The target is dihydromonacolin L-[lovastatin nonaketide synthase] thioesterase from Aspergillus terreus.

Target sequence: MRYQASPALAKAPRALLCIHGAGCSPAIFRVQLSKLRAALREDFEFVYVTAPFPSSAGPGILPVFADLGPYYSWFESSSGNNNNGPSVGERLAAVHDPIRRTIVDWQTQHPHIPIVGAIGFSEGALVTTLLLWQQQMGRLPWLPRMSVAMLICPWYQDEASQYMRNEVMENHDDDHDSKDTEWQEELVIRIPTLHLQGRDDFALAGSKMLVARHFSPREAQVLEFAGQHQFPNRPRDVLEVINRFRKLCVTVQTLE

Starting minibinder, 64 residues: GVDVNKFSPEAKRAYKRAMELMEERKDLGDKHDILEEVMDDVFLEFDLTIAEIVNLYLAMEEEL

Predicted structure:
């Protein structure tokens, strides 16, 4: 009996953690990333995490994904003005649990295919940002070293920046003038990242603010595309995303 | 289920190509893994909207 493994059936040597948007799911995100997956399937496996909270469908999900429910979100919707709600740190613990479990399961099943980076969309891009920052601060020992990330149409909320700033301030003495410069540098993520921004995206202003406040201009690349709150659909835009992402991966020695 | 006769001309060509690839590769492994790889190839070859991608995916899963 002669058999030949198809290149499409072979496992790639590395993996990317995939963090979907609000009111979404691994099944939906797999479809949203179809063109990226197809172009990179020999380079990366794609490892999807299900967000912890059942929710209604998010922006742009219906009607296209009506048959691919249920839907999940990373943060519970605020149900009112409540100063006694869980702290940002407590909310992040719930976010971390499914991510940690997915990573542990992957490492157990595929010990020779390390997770080396992440892809986050919308709310999932904000989650990705927080993971990268927390890792850079010496936290999250369970998170594999992230060498590269793609942040797609991030949903920026100022509360995330406020959380990061408060964490840095709690680590420093308040009586030193050099703190402002030092604190700003501690708020900046320094691994290579590729940021996708839709020119007609309702989240565009927040996406620009996130890059400006929390990503190194030396290490962050921004690609604006003709589109809305989505992964790019036009073949030329997809090709540009792939080319830039591969170049980042070569630079950090995630690809040859 | 999904009515292939309502697909755009591009999506109909994509469906035909997907069926051809499924037949060519049917003995290479698990049919669901093969479908994922076939759909990836088709999504790169054809200029499909996200709605067309979803409907094509659903139509192909019904063929399994």
């Amino acid at each position: 009996m002669r058999y030949q493994a198809s290149p499409a059936l072979a496992k790639a040597p590395r993996a990317l953690l995939c963090i979907h948007g609000a009111g979404c799911s691994p099944a939906i995100f797999r479809v949203q990333l179809s063109k990226l997956r197809a172009a990179l399937r020999e380079d990366f496996e794609f490892v999807y995490v299900t967000a912890p909270f059942p929710s209604s469908a998010g922006p742009g999900i219906l009607p296209v994904f009506a048959d691919l429910g249920p839907y999940y979100s990373w943060f519970e919707s605020s149900s009112g003005n409540n100063n006694n709600g869980p702290s940002v740190g407590e909310r992040l613990a719930a976010v971390h649990d499914p991510i940690r479990r997915t990573i542990v399961d992957w490492q157990t099943q595929h010990p020779h295919i390390p997770i080396v980076g992440a892809i986050g969309f919308s709310e999932g891009a904000l989650v990705t940002t927080l993971l990268l920052w927390q890792q850079q601060m010496g936290r999250l020992p369970w998170l594999p070293r992230m060498s590269v990330a793609m942040l797609i149409c991030p949903w920026y909320q100022d509360e995330a920046s406020q959380y990061m700033r408060n964490e840095v301030m709690e680590n420093h003495d308040d009586d030193h003038d050099s703190k402002d410069t030092e604190w700003q540098e501690e708020l900046v993520i320094r691994i290579p990242t590729l940021h996708l921004q839709g020119r007609d995206d309702f989240a565009l202003a927040g996406s620009k603010m996130l890059v400006a406040r929390h990503f190194s201009p030396r290490e962050a690349q921004v690609l604006e595309f003709a589109g809305q709150h989505q992964f790019p659909n036009r073949p030329r835009d997809v090709l540009e995303v792939i080319n830039r992402f591969r170049k980042l991966c070569v630079t950090v020695q995630t690809l040859e | 289920g999904v009515d292939v006769n309502k697909f755009s001309p591009e999506a109909k060509r994509a469906y035909k190509r997907a069926m051809e690839l499924m037949e060519e590769r049917k003995d290479l492994g698990d049919k669901h893994d093969i479908l994922e790889e076939v759909m990836d190839d088709v999504f790169l070859e054809f200029d499909l909207t996200i709605a067309e991608i979803v409907n094509l995916y659903l139509a192909m899963e019904e063929e399994l």

All structures and outcomes here are computed predictions, and none has been confirmed by experiment.

## Design 1: D33L+L48E

In the starting binder, Asp33 on helix 2 grazed target Leu9, while the backbone of loop residue Leu48 hydrogen-bonded to target Asn233. With D33L+L48E, predicted binding was weaker, so the start remained the parent. No reliable pose emerged to show which change was responsible.

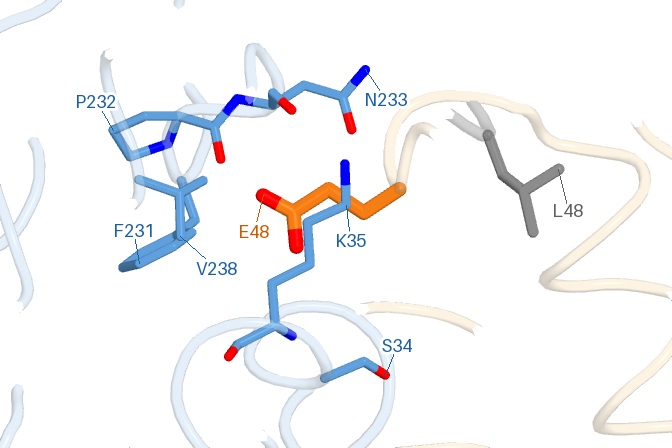
L48E overlaid on the parent's pose near target Lys35 and Asn233, with the old side chain gray, the new one orange and target residues blue. Each close-up shows one of several predicted models, with close polar atoms joined by dashes; the text goes by what most predictions agree on, which may be fewer bonds.

## Design 2: E37Y+D40K+L44V+A51Y

Binder Asp40 formed a salt bridge with target Arg37 and lay against Ala38. The binder's Leu44 covered target Ala38 and Ala39, its Ala51 met target Val64, and its Glu37 brushed target Ser6 and Arg41. Computed binding went down when all four were replaced. The pose was uncertain, but a lysine at position 40 would plausibly be repelled by the target's nearby arginines.

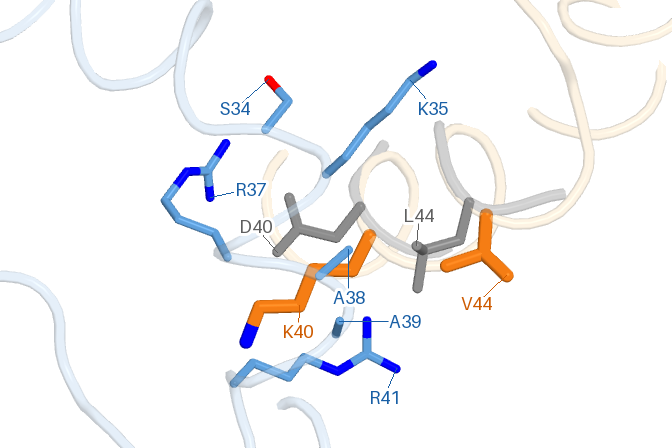
L44V and D40K on the parent's pose, beside target Arg37, Ala38, Ala39 and Arg41.

## Design 3: G29L+I53L

Binder Gly29, in a loop, had no consistent partner, and Ile53 on helix 3 lightly touched target Val31, Ser34 and Lys35. Putting leucine at both was expected to hurt. The binder could not be placed reliably, and such sparse contacts do not explain the loss.

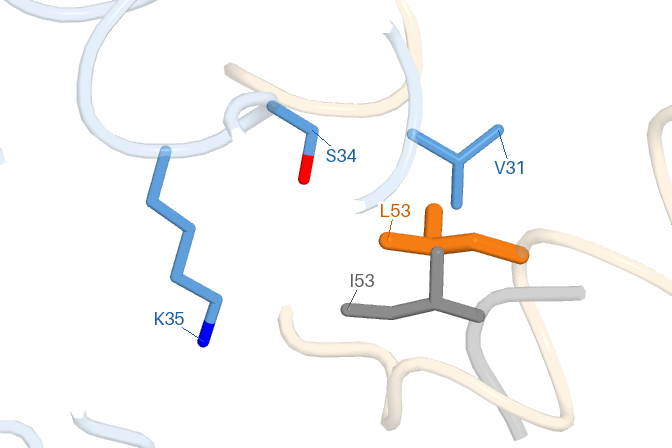
I53L with target Val31, Ser34 and Lys35.

## Design 4: L44M+L48E

This design replaced two binder leucines: Leu44, resting on target Ala38 and Ala39, and Leu48, with its backbone bond to target Asn233. It was predicted to bind worse and gave no dependable pose. L48E was shared with design 1, hinting that a charge suits this loop position poorly, though it was never tested alone.

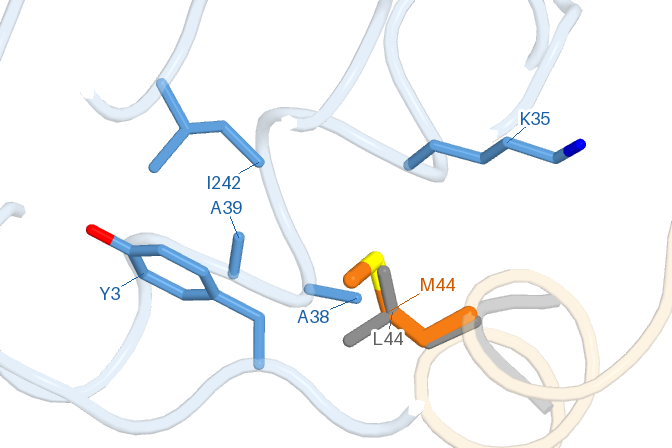
L44M near target Lys35, Ala38 and Ala39.

## Design 5: E37D+D41G+L44P+T49N

Binder Asp41 was salt-bridged to target Arg41, and binder Leu44 sat on the target's alanine pair. The binder's Glu37 only skimmed target Ser6 and Arg41, as its Thr49 did target Asn233. Predicted binding was essentially unchanged, and the parent was kept.

In a shifted pose, binder Asp37 reached target Ala8 and Leu9, Gly41 lost the salt bridge, and Pro44 still met target Ala38. Glycine and proline usually destabilize helices, so new contacts may have compensated, including a backbone hydrogen bond from binder Asp40 to target Arg41.

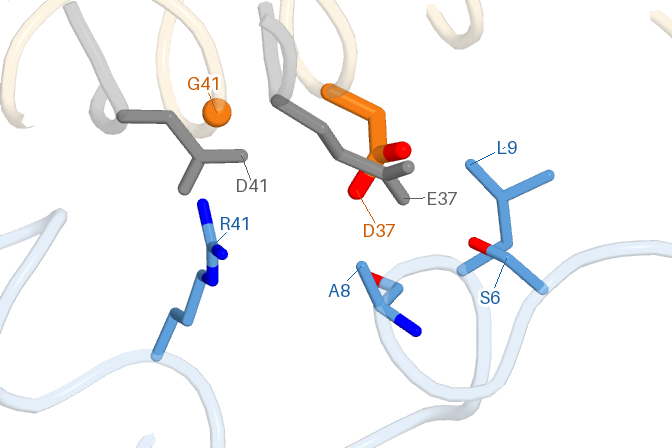
E37D and D41G with target Ser6, Ala8, Leu9 and Arg41.

## Design 6: A51S+Y57K

On the binder's helix 3, Ala51 leaned on target Val64 and Tyr57 just reached target Arg30. Predicted binding was much stronger with A51S+Y57K, and this design became the parent.

Neither new side chain explains that directly, since Ser51 only grazed Val64 and Lys57 had no steady partner. On helix 2, however, Asp40 switched its salt bridge from target Arg37 to Arg41, Glu37 gained a hydrogen bond to target Ser6, and Leu44 met target Lys35. The pair may have acted indirectly, by altering how the binder sat.

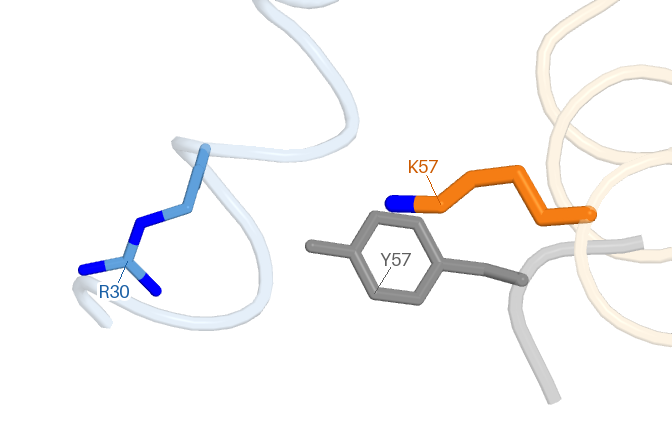
Y57K beside target Arg30.

## Design 7: R25L+G29D+F43T+E45I

In the new parent, Arg25 on helix 1 hydrogen-bonded to target Tyr3, Phe43 rested on target Ser34, Glu45 brushed target Pro235, and Gly29 had no regular contact. Replacing them sent computed binding sharply down, leaving no trustworthy pose. Losing the Tyr3 bond or the large hydrophobic side chain at position 43 could have contributed.

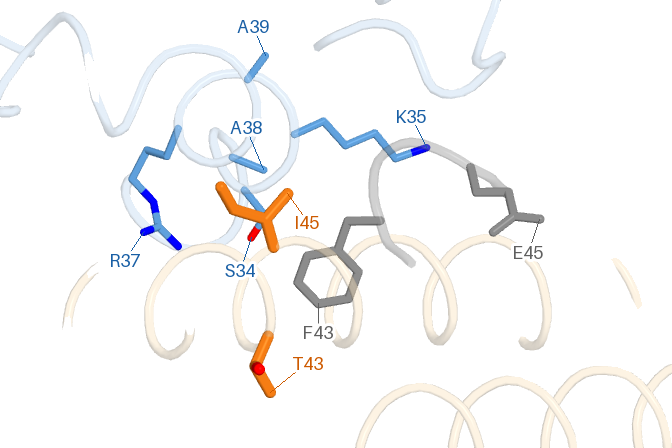
F43T and E45I on the parent's pose, near target Ser34, Lys35 and Ala38.

## Design 8: L28M+L48D

Both changes fell in binder loops, where Leu28 lay against target Tyr3 and the Leu48 backbone now bonded to target Lys35. The design was predicted to bind far worse, and its placement was unresolved. A backbone bond needs no particular side chain, so if L48D was responsible, leucine may have been supporting the loop's shape.

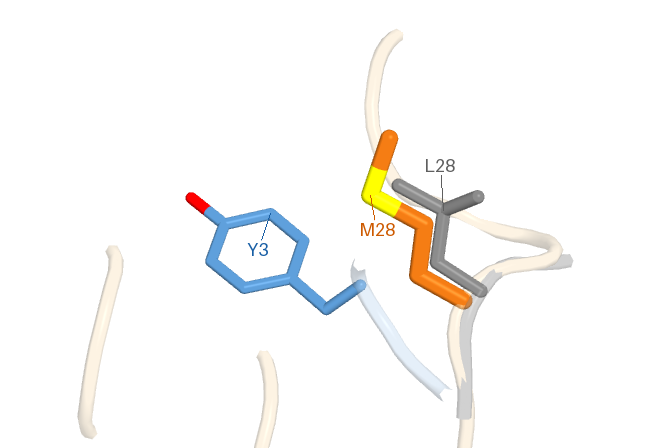
L28M on the parent's pose, next to target Tyr3.

## Design 9: E37D+D40Q+F46V+T49S

The parent's Glu37 hydrogen-bonded to target Ser6, its Asp40 paired with target Arg41, its Phe46 backbone bonded to target Lys35, and its Thr49 grazed target Asn233. Predicted binding was greatly reduced.

The shorter Asp37 lost the Ser6 bond, Val46 lost the backbone bond, and Gln40 offered Arg41 only a neutral hydrogen bond. New salt bridges from binder Glu36 and Asp47 apparently could not make up the difference.

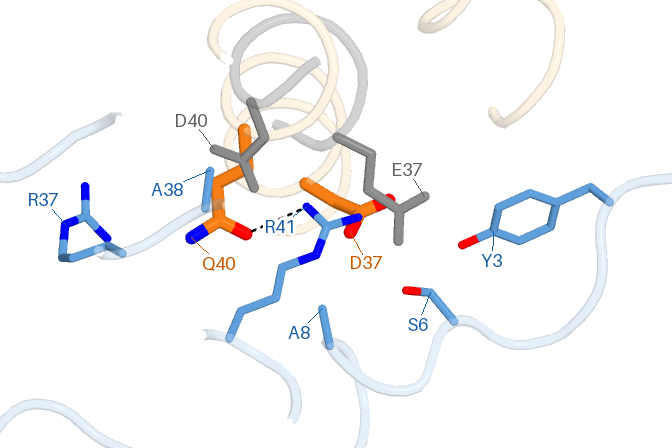
E37D and D40Q among target Ser6, Arg37, Ala38 and Arg41.

## Design 10: H32Y+D40H+F43I+S51E

Binder Asp40, the partner of target Arg41, changed along with Phe43, which lay on target Ser34. The binder's Ser51 was at the edge of target Val64, and its His32 had no steady contact. Together the four changes were expected to hurt.

The pose moved, with Ile43 spanning target Ser34, Lys35 and Ala38 and Glu51 meeting Val64. His40 made no salt bridge, and hydrogen bonds to target Ser6 and Lys35 disappeared, which probably outweighed the added packing.

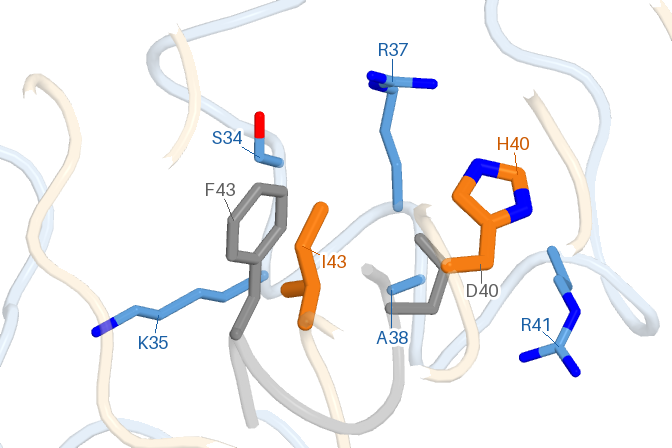
D40H and F43I with target Ser34, Lys35, Ala38 and Arg41.

## Design 11: D33W+F43I+F46Y+V54L

Binder Asp33 hardly reached target Leu9, Phe43 sat on target Ser34, the Phe46 backbone bonded to target Lys35, and Val54 touched target Val64 and Phe65. Predicted binding improved, and all four changes were carried forward in a new parent.

Trp33 settled against target Pro7, a common pairing of rings. Ile43 again covered target Ser34, Lys35 and Ala38, while the longer Leu54 added target Val31 and Leu68. Tyr46 made no lasting contact, but binder Asp40 now bridged both target Arg37 and Arg41. Broader hydrophobic packing with that acid intact is a likely explanation, although no single change can take the credit.

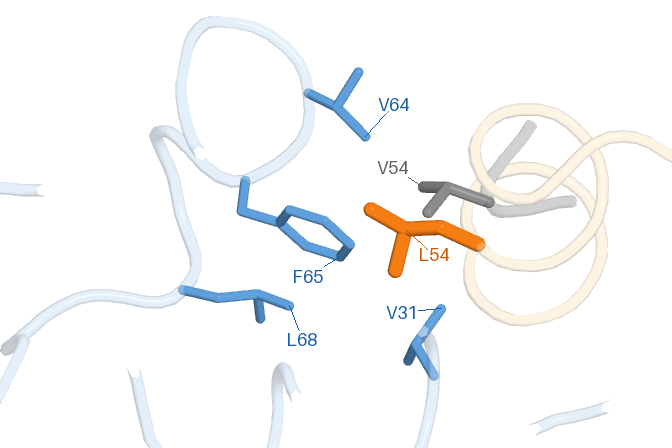
V54L among target Val31, Val64, Phe65 and Leu68.

## Design 12: Y46F+L54Y

Binder Tyr46 had no regular partner, whereas Leu54 occupied the target's hydrophobic patch of Val31, Val64, Phe65 and Leu68. Computed binding stayed about level, and the parent was retained. Phe46 also stayed free of the target, and Tyr54 touched the same residues as leucine, suggesting that the patch accepts a ring without rewarding it.

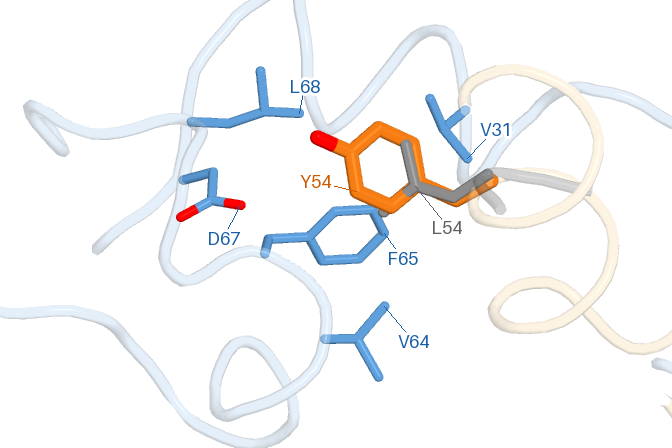
L54Y with target Val31, Val64, Phe65 and Leu68.

## Design 13: W33M+D40W+D47M+I50W

In the parent, Trp33 met target Pro7, Asp40 held both arginines, Asp47 rested on target Pro235, and Ile50 nestled against target Val31, Gln32 and Phe65. Predicted binding was far weaker after these changes, with no credible pose. Trp40 could not form the salt bridges, and either new tryptophan may have been too bulky.

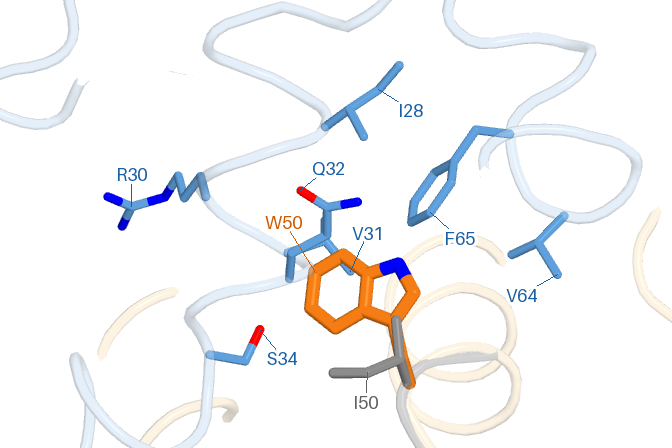
I50W on the parent's pose, near target Val31, Gln32 and Phe65.

## Design 14: L28W+E37T+L44F+D47L

The binder's Leu28 contacted target Tyr3, its Glu37 skimmed target Arg41, its Leu44 covered the alanine pair, and its Asp47 met target Pro235. This combination was expected to hurt badly.

Trp28 moved to target Gln4, Thr37 lost contact, Phe44 kept only target Ala39, and Leu47 scarcely reached Pro235. Binder Asp40 also lost its bridge to Arg41, so the changes seem to have disturbed a neighbor as well as their own packing.

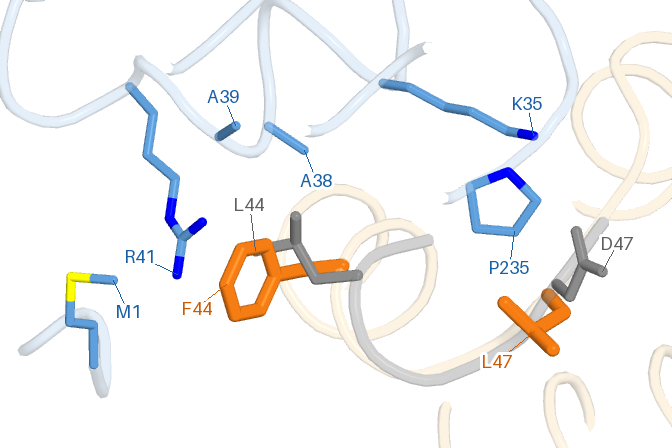
L44F and D47L near target Ala38, Ala39 and Pro235.

## Design 15: D41E+I43D

On helix 2, binder Asp41 paired with target Arg41, and Ile43 lay across target Ser34, Lys35 and Ala38. Computed binding fell steeply, and the pose could not be established. I43D is the likelier cause, since burying a charge is costly and position 41 had accepted glycine in design 5.

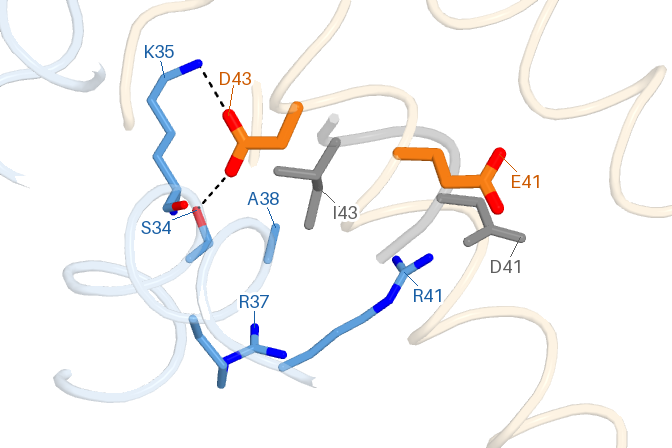
I43D and D41E on the parent's pose, beside target Ser34, Lys35, Ala38 and Arg41.

## Design 16: L28M+D40F+L44V+I53Q

This design altered binder Leu28 at target Tyr3, Asp40 at the arginines, Leu44 at the alanines, and Ile53, which now pressed on target Ser34 and Lys35. It was predicted to bind much worse.

Phe40 kept some packing but no salt bridges, Met28 lost contact, and Val44 and Gln53 made only glancing ones. The binder shifted, and helix 3 lost contacts with target Val31 and Val64, so charge pairing and hydrophobic fit probably both suffered.

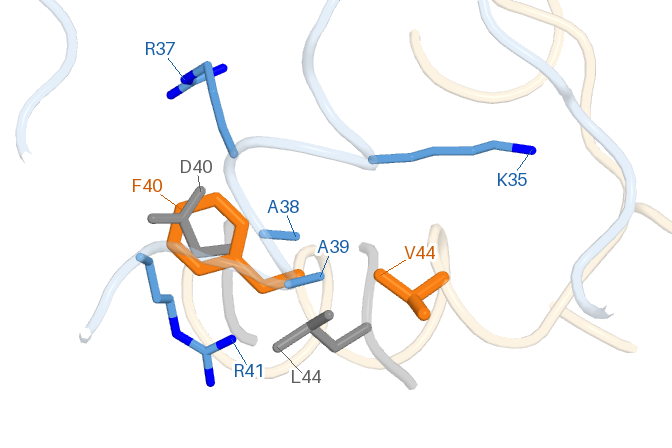
D40F and L44V with target Arg37, Ala38, Ala39 and Arg41.

## Design 17: D47W+L48W

In the binder loop before helix 3, Asp47 touched target Pro235 and the Leu48 backbone bonded to target Lys35. Two tryptophans here reduced predicted binding substantially.

Trp47 reached target Lys35, Pro235 and Val238, and Trp48 kept the backbone bond, so the contacts alone do not account for the drop. The pose did shift, perhaps to accommodate the extra bulk.

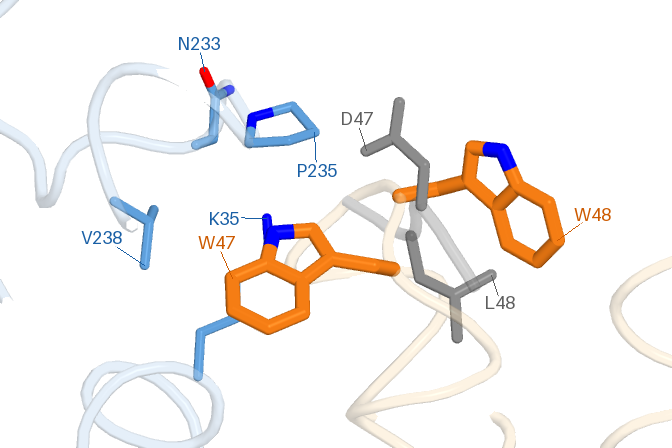
D47W and L48W near target Lys35, Asn233, Pro235 and Val238.

## Design 18: L28V+D40T+D41T+D47S

Binder Asp40 and Asp41 shared target Arg41, with Asp40 also holding target Arg37. The binder's Leu28 and Asp47 met target Tyr3 and Pro235, respectively. Predicted binding was much weaker with all four replaced.

Thr40 retained packing only, and Thr41 and Val28 lost steady contact. Ser47 hydrogen-bonded to the backbone of target Met1, seemingly too little to offset the missing salt bridges and packing.

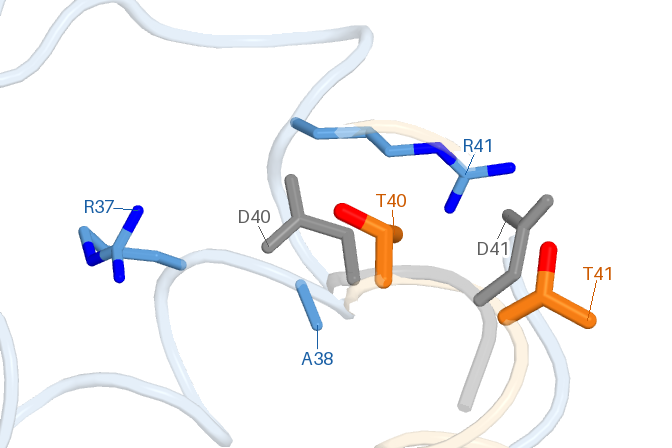
D40T and D41T facing target Arg37, Ala38 and Arg41.

## What this target wants

Design 11 was the best overall and was predicted to bind far better than the start. It carried D33W+F43I+F46Y+A51S+V54L+Y57K.

Final sequence: GVDVNKFSPEAKRAYKRAMELMEERKDLGDKHWILEEVMDDVILEYDLTISEILNLKLAMEEEL

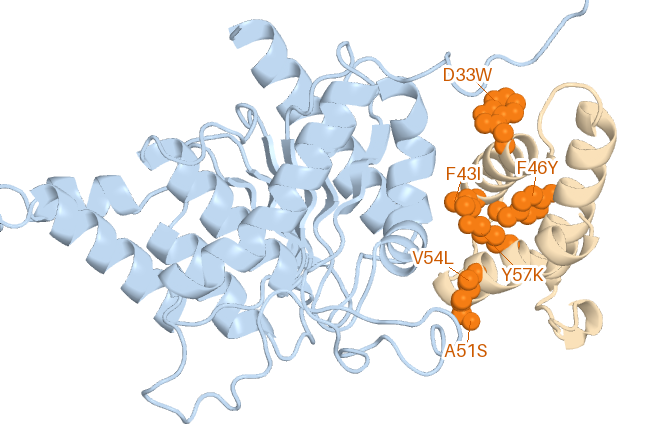
The whole final complex, with the target pale blue, the binder pale orange and side chains that differ from the start as orange spheres.

The predictions favor acids on helix 2 facing the target's arginines. Binder Asp40 bridged target Arg37 and Arg41, flanked by Glu36 at target Arg30 and the seemingly more dispensable Asp41. Every design that replaced Asp40 was predicted to bind worse, though each also carried other changes.

They also favor medium-sized aliphatic side chains: binder Ile43, Leu44 and Ile53 along the target helix from Ser34 to Ala39, and binder Ile50 and Leu54 on the patch around target Val31 and Phe65. Tyrosine appeared to serve about as well at 54. At the rim, binder Leu28 and Trp33 covered target Tyr3 and Pro7. Binder Ser51 and Lys57 are favored as a pair, for unclear reasons, even though Lys57 ended up near the like charge of target Arg30.

The loop is best left, by these predictions, with Asp47 against target Pro235 and Leu48 bonding through its backbone to target Lys35. Bearing in mind that changes always came in groups, they argue against removing the charge at binder position 40, polar residues at 43, acids at 48, and tryptophans at 47, 48 or 50.